The surface this binder covers lies on 5-formyltetrahydrofolate cyclo-ligase from Syntrophomonadaceae. It takes in a largely hydrophobic patch where helix, strand and loop residues meet, a neighbouring strand, and an aromatic C-terminal tail. The binder is an antibody Fv. All structures and binding effects described here come from computation, and none is an experimental observation.

Target: MHINLQGSKAILRSEMKEKRKLLAPEQVQQAGITIARRLNDLLPVQKARTIMGYAPMQNEVNLESFYEQQHQLGKTILLPRVEGDQIKPVEWQGWPETKVSSFGIREPLGDAYPLAEIDVVLAPGLAFDAGGFRVGYGRGYYDRFLPGLRSHAFKCGICYEFQVVDSVFPHENDVPMHWIVTEKSELVINWDYF

Starting design: VH: EVQLLESGGGLVQPGGSLRLSCAASGFTDDESFINWVRQAPGKGLEWVSSINVAWDMIYYADSLKGRFTISRDNSKNTLYLQMNSLRAEDTAVYYCARFKIPKKSIWGQGTLVTVSS VL: QSVLTQPPSASGTPGQRVTISCTGTSSNIFTYGTVSWYQQLPGTAPKLLIYGSNKRLSGVPNRFSGSKSGTSASLAISGLRSEDFADYYCGTKDFNKNTKVFGGGTRLEIK

This is the structural model for those sequences.
């Protein structure tokens, strides 16, 4: 049987959106707490000066308390702002210093931050696989963003355990994560074939 | 051209200590994990520990945690496995290995550790 | 305890096809992971044959193939040759503890 890879991604996106939509508020809250704790134990996160996160929406893992904690430790927190077909990293100064985009996403105000200064990227997605590849909403923002990061910028996928699947049908030029953190586990990726 | 070479094996009494070395040559990839894997005589493979050099991230098999310590010396491109409180069941050939897509698996020749009174 | 189960032995005659199974005993370890297969010839270090469950490493003959379905994986060797006498190990990552595991190994005899 020949599988249409574009159609397989569409089915995967639909399935994952439905499962995530069904999460109860207390599940979302608890997952955020657990994942934040796991992130605090990662050496690259502990040593980072600059962390790019995301503004959680539609039951995405909620890392807002993690951003507050890291910001209080003196770290720079960046969030994405959509500019055309790209996302730009922009410093988050707290939620009152954001503006809601046409997509309903809270976006920080200010100038784009240099990609070379980003130590850690916390990447959202609808699904991830054990190779570290991700599937997003189909707009390609992270696929265009990730290749521009400096060497050894630590890339960490953030999702619920049910969003980890056998394959997200990656293309040969896709940039994999180094790590995937869920409320139940951590997957060490780093292009190992073990 | 890319090689891993283990050394430091030998005979040691129970409760003793031994430090194994894994010398790497011909590569500078520091984002992959370098692994220690052991094989007791006539038995299967058992993963011992891993280190990622880029971020100094280290993992151990649960049963060996606290007794074995992996470390590195970047100036000599060498990894170490410090083994303390050795037991008879630690008798094995110890390999260091790097697994990276799409390259070949790179295994050293192995070094024998014998723990016997 | 190993969480990957392999038959301890398998056998075949030259030209035959054999399949070596690898089954997870914990669904979380195997559900979203990939499986690698290693060949260990007598007296030598292991070498990788298959990664990503079904991808041959460069230089591995195409008579070696791998597959995975659910928590079960298989290594198939067609056109058996006397040099295929070896121990074969499957391996995967333990995603609950972020550690690595091997199966117990399968000794393939060529009769």
């Amino acid at each position: 049987m020949h599988i249409n890879l574009q159609g397989s991604k569409a089915i995967l996106r639909s399935e994952m959106k439905e499962k995530r939509k069904l999460l109860a508020p207390e599940q979302v809250q608890q997952a955020g707490i657990t994942i934040a704790r796991r992130l605090n134990d990662l050496l690259p996160v502990q040593k980072a000066r600059t962390i790019m996160g995301y503004a959680p929406m539609q039951n995405e893992v909620n890392l807002e308390s993690f951003y507050e904690q890291q910001h209080q430790l003196g770290k720079t927190i960046l969030l994405p702002r959509v500019e055309g077909d790209q996302i730009k990293p922009v410093e988050w100064q707290g939620w009152p210093e954001t503006k809601v985009s046409s997509f309903g996403i809270r976006e920080p105000l200010g100038d784009a931050y240099p990609l070379a200064e980003i130590d850690v990227v916390l990447a959202p997605g609808l699904a991830f696989d054990a190779g570290g590849f991700r599937v997003g909403y189909g707009r390609g923002y992270y696929d265009r963003f990730l290749p521009g990061l400096r060497s050894h910028a630590f890339k960490c996928g953030i999702c619920y355990e049910f969003q980890v699947v056998d394959s997200v049908f990656p293309h040969e030029n896709d940039v994999p994560m180094h790590w995937i953190v869920t409320e139940k586990s951590e997957l060490v990726i780093n292009w190992d074939y073990f | 051209e890319v090689q891993l070479l283990e050394s430091g094996g030998g005979l040691v009494q129970p409760g003793g200590s031994l430090r194994l070395s894994c010398a790497a040559s011909g590569f500078t990839d520091d984002e992959s994990f370098i692994n220690w894997v052991r094989q007791a005589p006539g038995k299967g493979l058992e993963w011992v520990s891993s280190i990622n050099v880029a971020w100094d991230m280290i993992y151990y098999a649960d049963s060996l945690k606290g007794r074995f310590t992996i470390s590195r010396d970047n100036s000599k491109n060498t990894l170490y496995l410090q083994m303390n409180s050795l037991r008879a069941e630690d008798t094995a050939v110890y390999y260091c290995a790097r697994f990276k897509i799409p390259k070949k698996s790179i295994w050293g020749q192995g070094t024998l550790v014998t723990v016997s009174s | 305890q190993s969480v990957l189960t392999q038959p301890p032995s398998a056998s075949g005659t030259p030209g035959q096809r054999v399949t070596i199974s690898c089954t997870g005993t914990s669904s979380n370890i195997f559900t979203y992971g990939t499986v690698s297969w290693y060949q260990q010839l007598p007296g030598t270090a292991p070498k990788l044959l298959i990664y990503g469950s079904n991808k041959r490493l460069s230089g591995v003959p195409n008579r070696f193939s791998g597959s995975k379905s659910g928590t079960s994986a298989s290594l198939a060797i067609s056109g058996l040759r006397s040099e295929d006498f070896a121990d074969y190990y499957c391996g995967t990552k333990d995603f609950n503890k972020n550690t690595k595991v091997f199966g117990g190994g399968t000794r393939l005899e060529i009769k």

Numbering is sequential along each chain. Binder residues always carry VH or VL, and all others belong to the target. Each design is built on the current lead, initially the starting design, and compared with it.

## Design 1

What follows from VH D30->N + VL T34->S + VL Y51->N?

Predicted affinity decreases sharply. In the current lead, VH D30 hydrogen-bonds to H152, while VL T34 and VL Y51 graze F194 and Y193 in the tail. The variant cannot be placed reliably, so no contact explains the loss, and it is discarded.

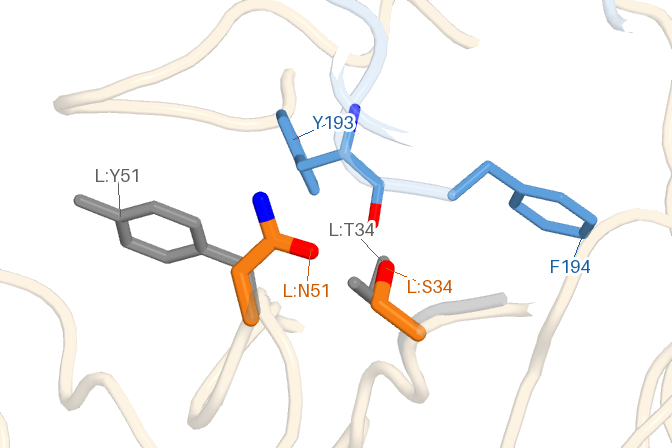
VL T34->S + VL Y51->N overlaid on the earlier pose near Y193 and F194, with old side chains gray, new ones orange and target residues blue. Each close-up shows one of several predicted models, with close polar atoms joined by dashes; the text follows the consensus of the predictions, so the two can differ.

## Design 2

How does VL F95->N, in CDR-L3, fare?

It is predicted to boost binding and becomes the current lead. VL F95 rests against L187, whereas VL N95 forms a backbone-to-backbone hydrogen bond with E186. The loop may fit this strand better, enough to offset losses that include the salt bridge from VL K100 to D192.

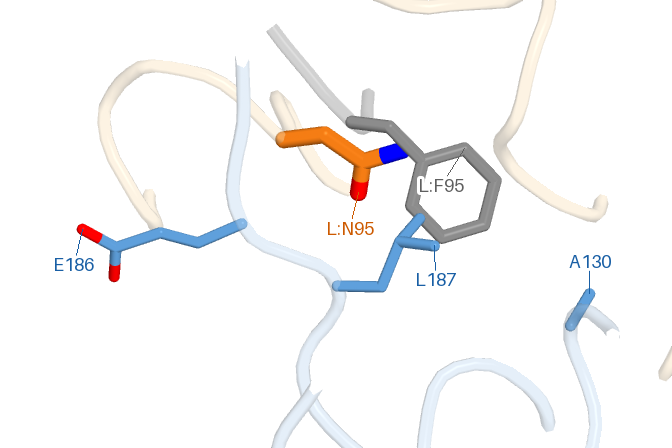
VL F95->N beside A130, E186 and L187.

## Design 3

What is the effect of VH N52->E + VL Y32->H?

Predicted affinity increases, and both replacements are carried forward. In CDR-L1, VL H32 keeps the tyrosine's contacts with E161, V164 and L187 and adds a hydrogen bond to E161 that the previous lead lacks. VH E52 only brushes W191, where the asparagine has no steady contact. Histidine plausibly suits its acidic neighbour, but neither replacement is tested alone.

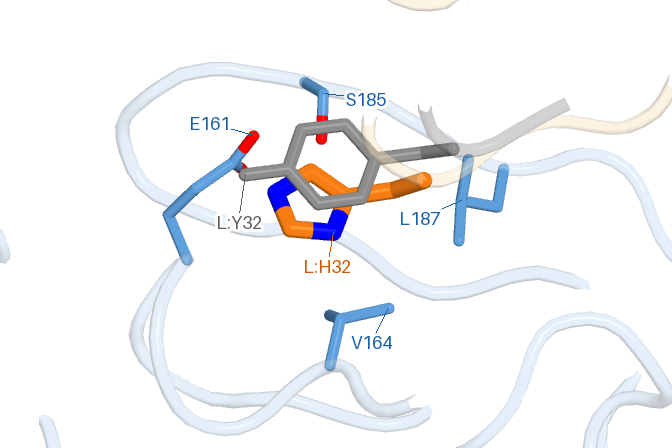
VL Y32->H beside E161, V164, S185 and L187.

## Design 4

What happens with VH E31->K + VH E52->D + VL K93->D?

The result is a large predicted loss, with no dependable pose. In the current lead, VH E31 lies against H152 and W191, and VL K93 hydrogen-bonds to the backbone of V188 and D192. Aspartate cannot donate those bonds, which may matter, though the charge reversal at VH 31 or the shorter acid at VH 52 could contribute.

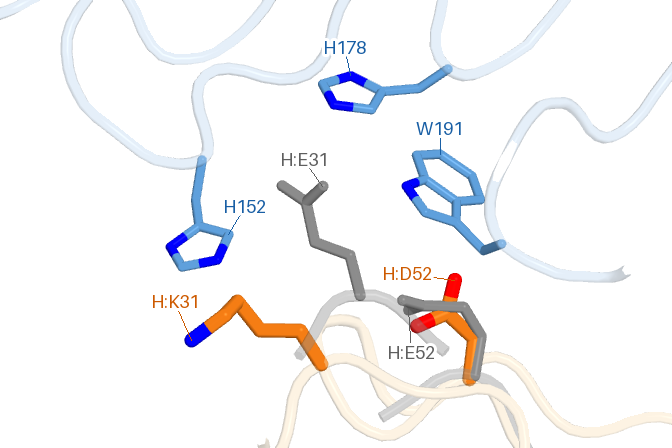
VH E31->K + VH E52->D overlaid on the earlier pose near H152, H178 and W191.

## Design 5

How does VH W55->F, in CDR-H2, compare?

Predicted affinity is about unchanged, so the current lead stays. The smaller ring keeps P44, F154 and H178 but gives up H152 and W191, while VH E52 gains contact with W179. Phenylalanine apparently covers the essential part of this patch.

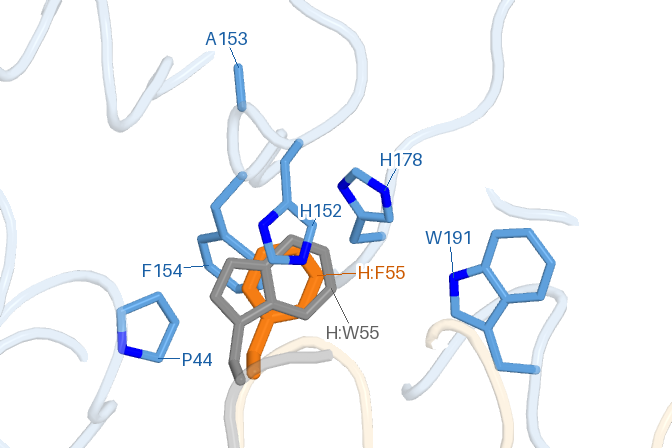
VH W55->F among P44, H152, F154, H178 and W191.

## Design 6

What comes of VL T34->L + VL K93->W?

The pair is far inferior by the score. VL L34 makes fuller contact with A130 and reaches N190, but VL W93 trades the lysine's backbone hydrogen bonds and F194 contact for packing against V188. The binder shifts, and VH F33 loses W179, V188 and D192. The added bulk seems to cost more than it supplies.

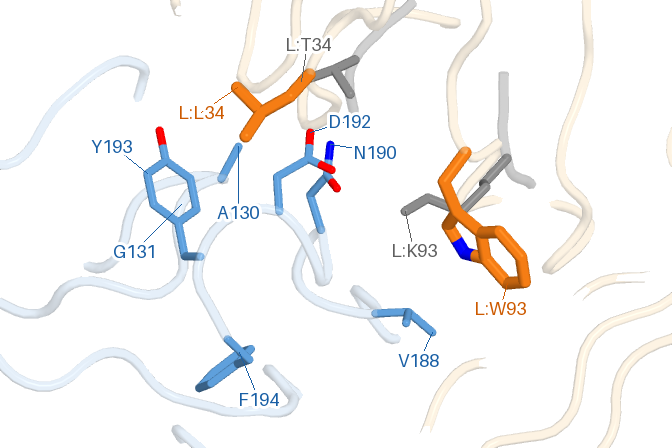
VL K93->W + VL T34->L near A130, V188, N190, D192 and F194.

## Design 7

What does VH W55->Y do?

It is predicted to diminish binding greatly. Like phenylalanine, tyrosine keeps P44, F154 and H178 and loses packing with H152 and W191, yet it also hydrogen-bonds to the H152 backbone. These contacts do not explain the loss. Since phenylalanine is tolerated, the hydroxyl may be costly to accommodate here.

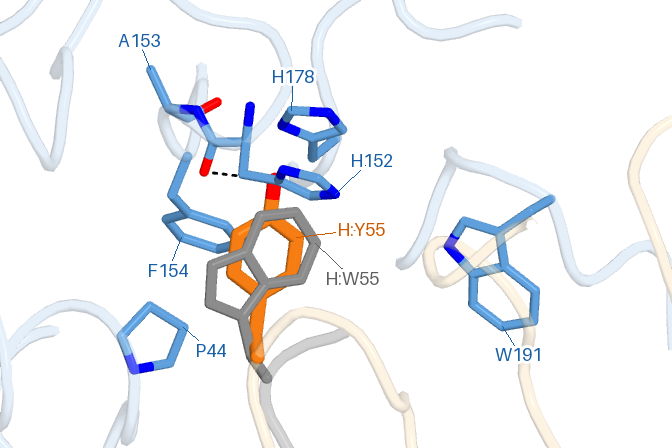
VH W55->Y among P44, H152, F154, H178 and W191.

## Design 8

Where does VH F99->A + VH I101->F + VL K93->W stand?

Predicted affinity decreases steeply. In CDR-H3, VH A99 adds Y193 to the existing F194 contact, and VH F101 adds P176 to Y193. VL W93 meets V188 and W191 without the lysine's hydrogen bonds, and in the shifted pose VL N95 loses its bond to E186. The tryptophan, shared with design 6, is a suspect but is not isolated.

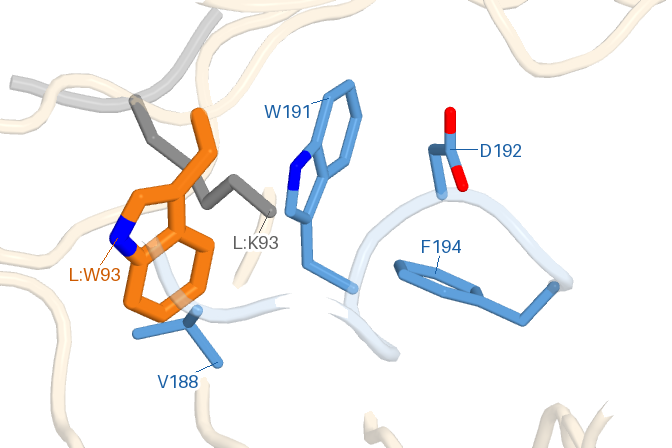
VL K93->W beside V188, W191, D192 and F194.

## Design 9

How does VH E31->Y + VH D56->H + VH M57->L turn out?

It brings a large predicted loss. In the current lead, VH E31 contacts H152 and W191, VH D56 skims L43, and VH M57 fits against P44, F154 and W179. Branched leucine may fit worse than flexible methionine, or the lost acids may matter, but the variant's pose is too uncertain to tell.

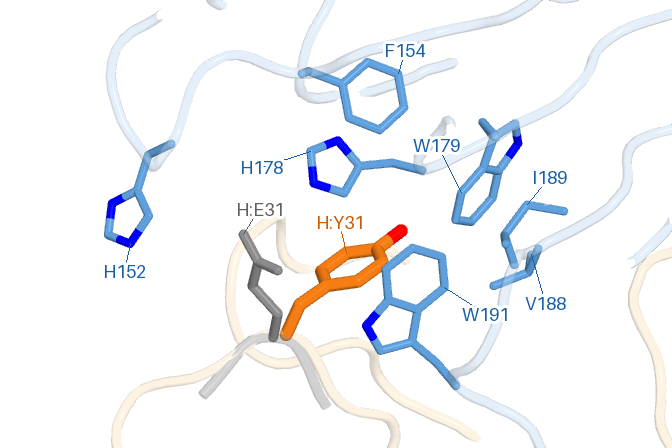
VH E31->Y near H152, F154, H178, W179 and W191.

## Design 10

What results from VH Y59->I + VH P102->F + VL N98->G?

By the score, this design is far inferior. It removes the VH Y59 ring that lies against W179 and the VL N98 residue that hydrogen-bonds to E186, along with a loop-stiffening proline at the edge of Y193. Any of these could matter, and no trustworthy pose separates them.

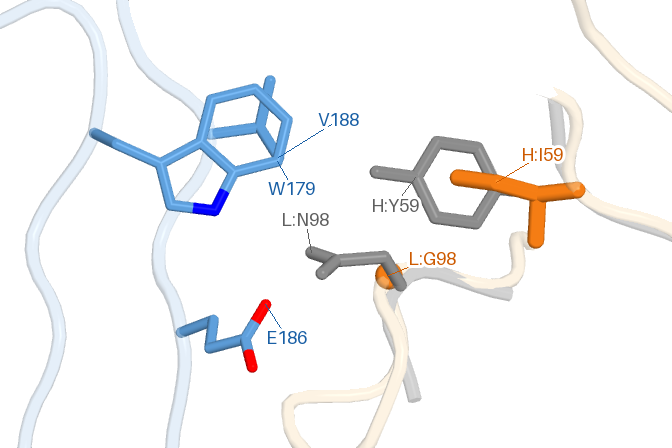
VL N98->G + VH Y59->I overlaid on the earlier pose near W179, E186 and V188.

## Design 11

What is predicted for VH I101->P + VL K93->W?

Predicted affinity decreases by a wide margin. VH P101 keeps the isoleucine's Y193 contact and adds D192, while VL W93 touches W191 and F194 but forfeits the backbone hydrogen bonds. The pose moves, taking VH F33 from W179, V188 and D192 to Y193 and F194. This displacement may underlie the loss.

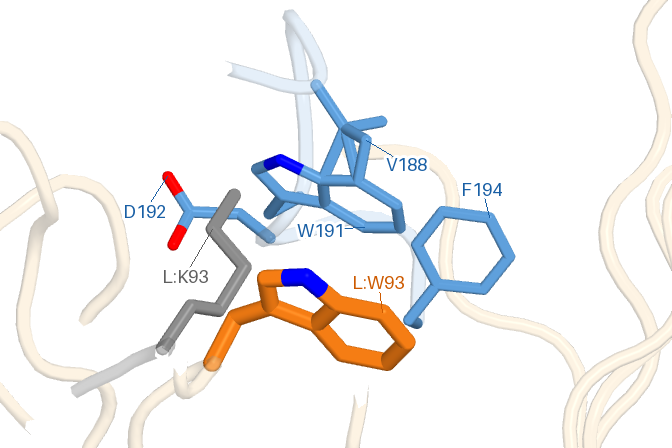
VL K93->W with V188, W191, D192 and F194.

## Design 12

How does VL N28->T + VL N95->L perform?

The pair is predicted to diminish binding severely and yields no reliable pose. In the current lead, VL N28 lightly touches E161, K184 and S185, and VL N95 contacts L187 and bonds to the E186 backbone. With asparagine also preferred over phenylalanine, VL 95 may disfavor hydrophobic side chains, although VL T28 could share the blame.

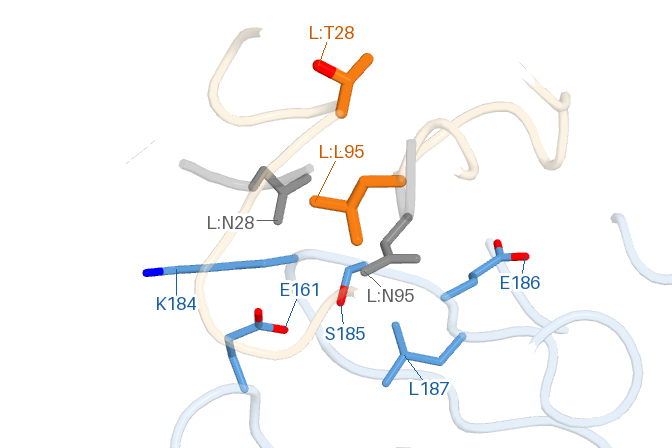
VL N95->L + VL N28->T near E161, K184, S185, E186 and L187.

## Design 13

What about VH S32->A + VL S36->R?

A large predicted loss follows. VH S32 makes only glancing contact with W191, while VL S36 hydrogen-bonds to the F194 backbone. A long arginine might crowd the tail, but the variant cannot be positioned well enough to check.

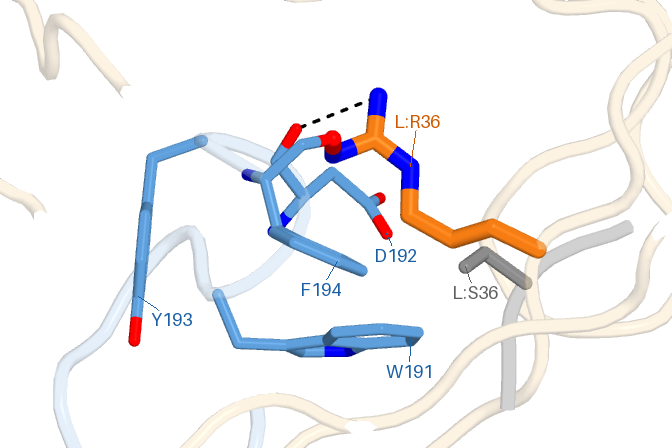
VL S36->R beside W191, D192, Y193 and F194.

## Design 14

How does VH E31->H + VH D56->Y + VL N98->Y compare?

It is far inferior by the score. VH H31 keeps H152 and W191 and adds a hydrogen bond to the S151 backbone, and VH Y56 remains at the fringe of L43. VL Y98 exchanges the E186 hydrogen bond for one to D192 and contacts V188. Nothing here clearly explains the loss, so added contacts alone are a poor guide.

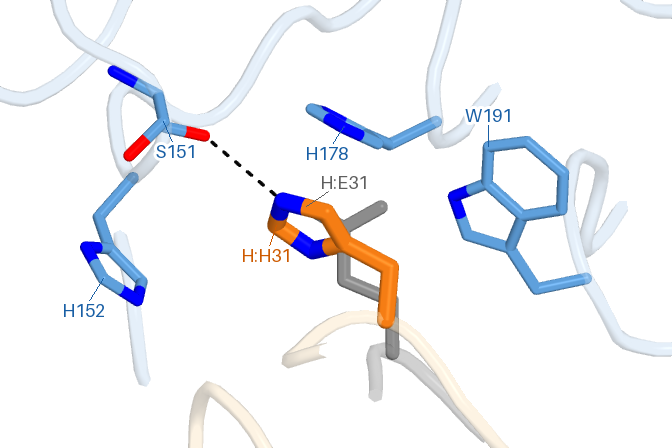
VH E31->H near S151, H152, H178 and W191.

## Design 15

What follows from VH F99->A + VH K100->S + VH I101->P?

This is a predicted gain, and the design becomes the current lead. VH A99 contacts Y193 where the phenylalanine contacts F194. VH S100 and VH P101 make no steady contact, giving up the lysine's light touches on the tail and the isoleucine's packing with Y193.

The pose shifts, bringing F194 against VH N35 and VH V37 and W191 against VH Y59, while VL K93 loses its bonds to V188 and D192. A slimmer CDR-H3 probably lets the tail sink between VH and VL. The credit belongs to the set, and the losses with VH A99 and VH P101 in designs 8 and 11 may reflect their pairing with VL W93.

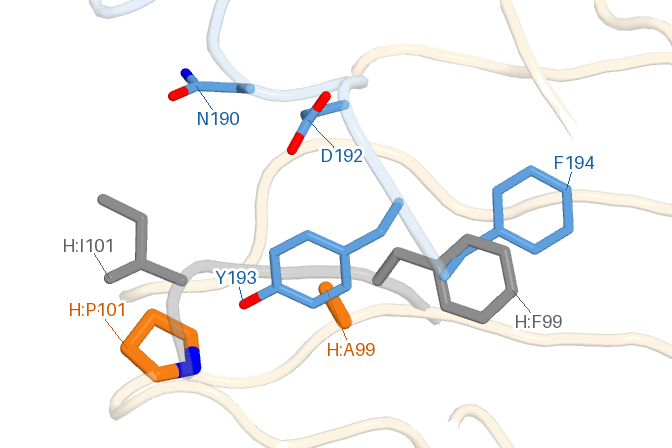
VH F99->A + VH I101->P near N190, D192, Y193 and F194.

## Design 16

What happens with VH W55->F + VL K93->W?

Predicted affinity decreases sharply, and the current lead stays. VH F55 keeps the tryptophan's contacts and adds A153. VL W93 retains V188 and W191 but loses the bond that lysine now makes to the E186 backbone. The bonds from VL N95 to E186 and VL N96 to R38 also disappear. Because VH W55->F alone is neutral in an earlier lead, VL W93 is the likelier cause.

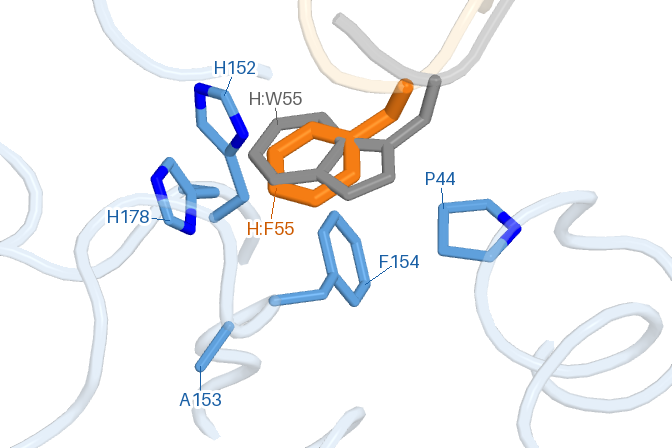
VH W55->F among P44, H152, A153, F154 and H178.

## The resulting binder

Design 15 is the best overall, far superior to the start by the score. It carries VH N52->E + VH F99->A + VH K100->S + VH I101->P + VL Y32->H + VL F95->N.

Final design: VH: EVQLLESGGGLVQPGGSLRLSCAASGFTDDESFINWVRQAPGKGLEWVSSIEVAWDMIYYADSLKGRFTISRDNSKNTLYLQMNSLRAEDTAVYYCARASPPKKSIWGQGTLVTVSS VL: QSVLTQPPSASGTPGQRVTISCTGTSSNIFTHGTVSWYQQLPGTAPKLLIYGSNKRLSGVPNRFSGSKSGTSASLAISGLRSEDFADYYCGTKDNNKNTKVFGGGTRLEIK

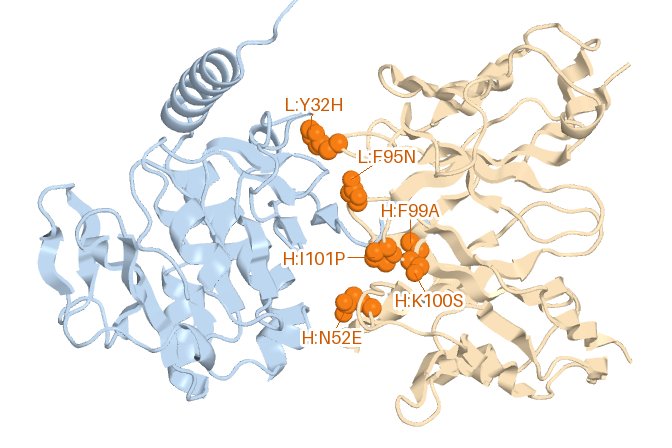
The whole final complex, with the target pale blue, the binder pale orange and side chains that differ from the start as orange spheres.

The predictions favor a binder that makes room for the target's aromatic tail. With compact residues at VH 99 to 101, F194 sits among VH V37, VH W47, VH W107, VL Y38 and VL F102. On the hydrophobic patch around P44, F154 and W179, they favor tryptophan or phenylalanine at VH 55, with VH M57 and VH Y59 retained alongside.

Along the E186 strand, the preference is for polar residues that support hydrogen bonding: lysine at VL 93 and asparagine at VL 95, and probably at VL 98. Histidine at VL 32 facing E161, introduced together with VH E52, is also favored.

The predictions argue against tyrosine at VH 55 and against replacing VL K93, since every design that does so fares far worse, although always with other replacements present. More tentatively, they discourage changing VH E31 or putting a long side chain at VL 36 beside the tail.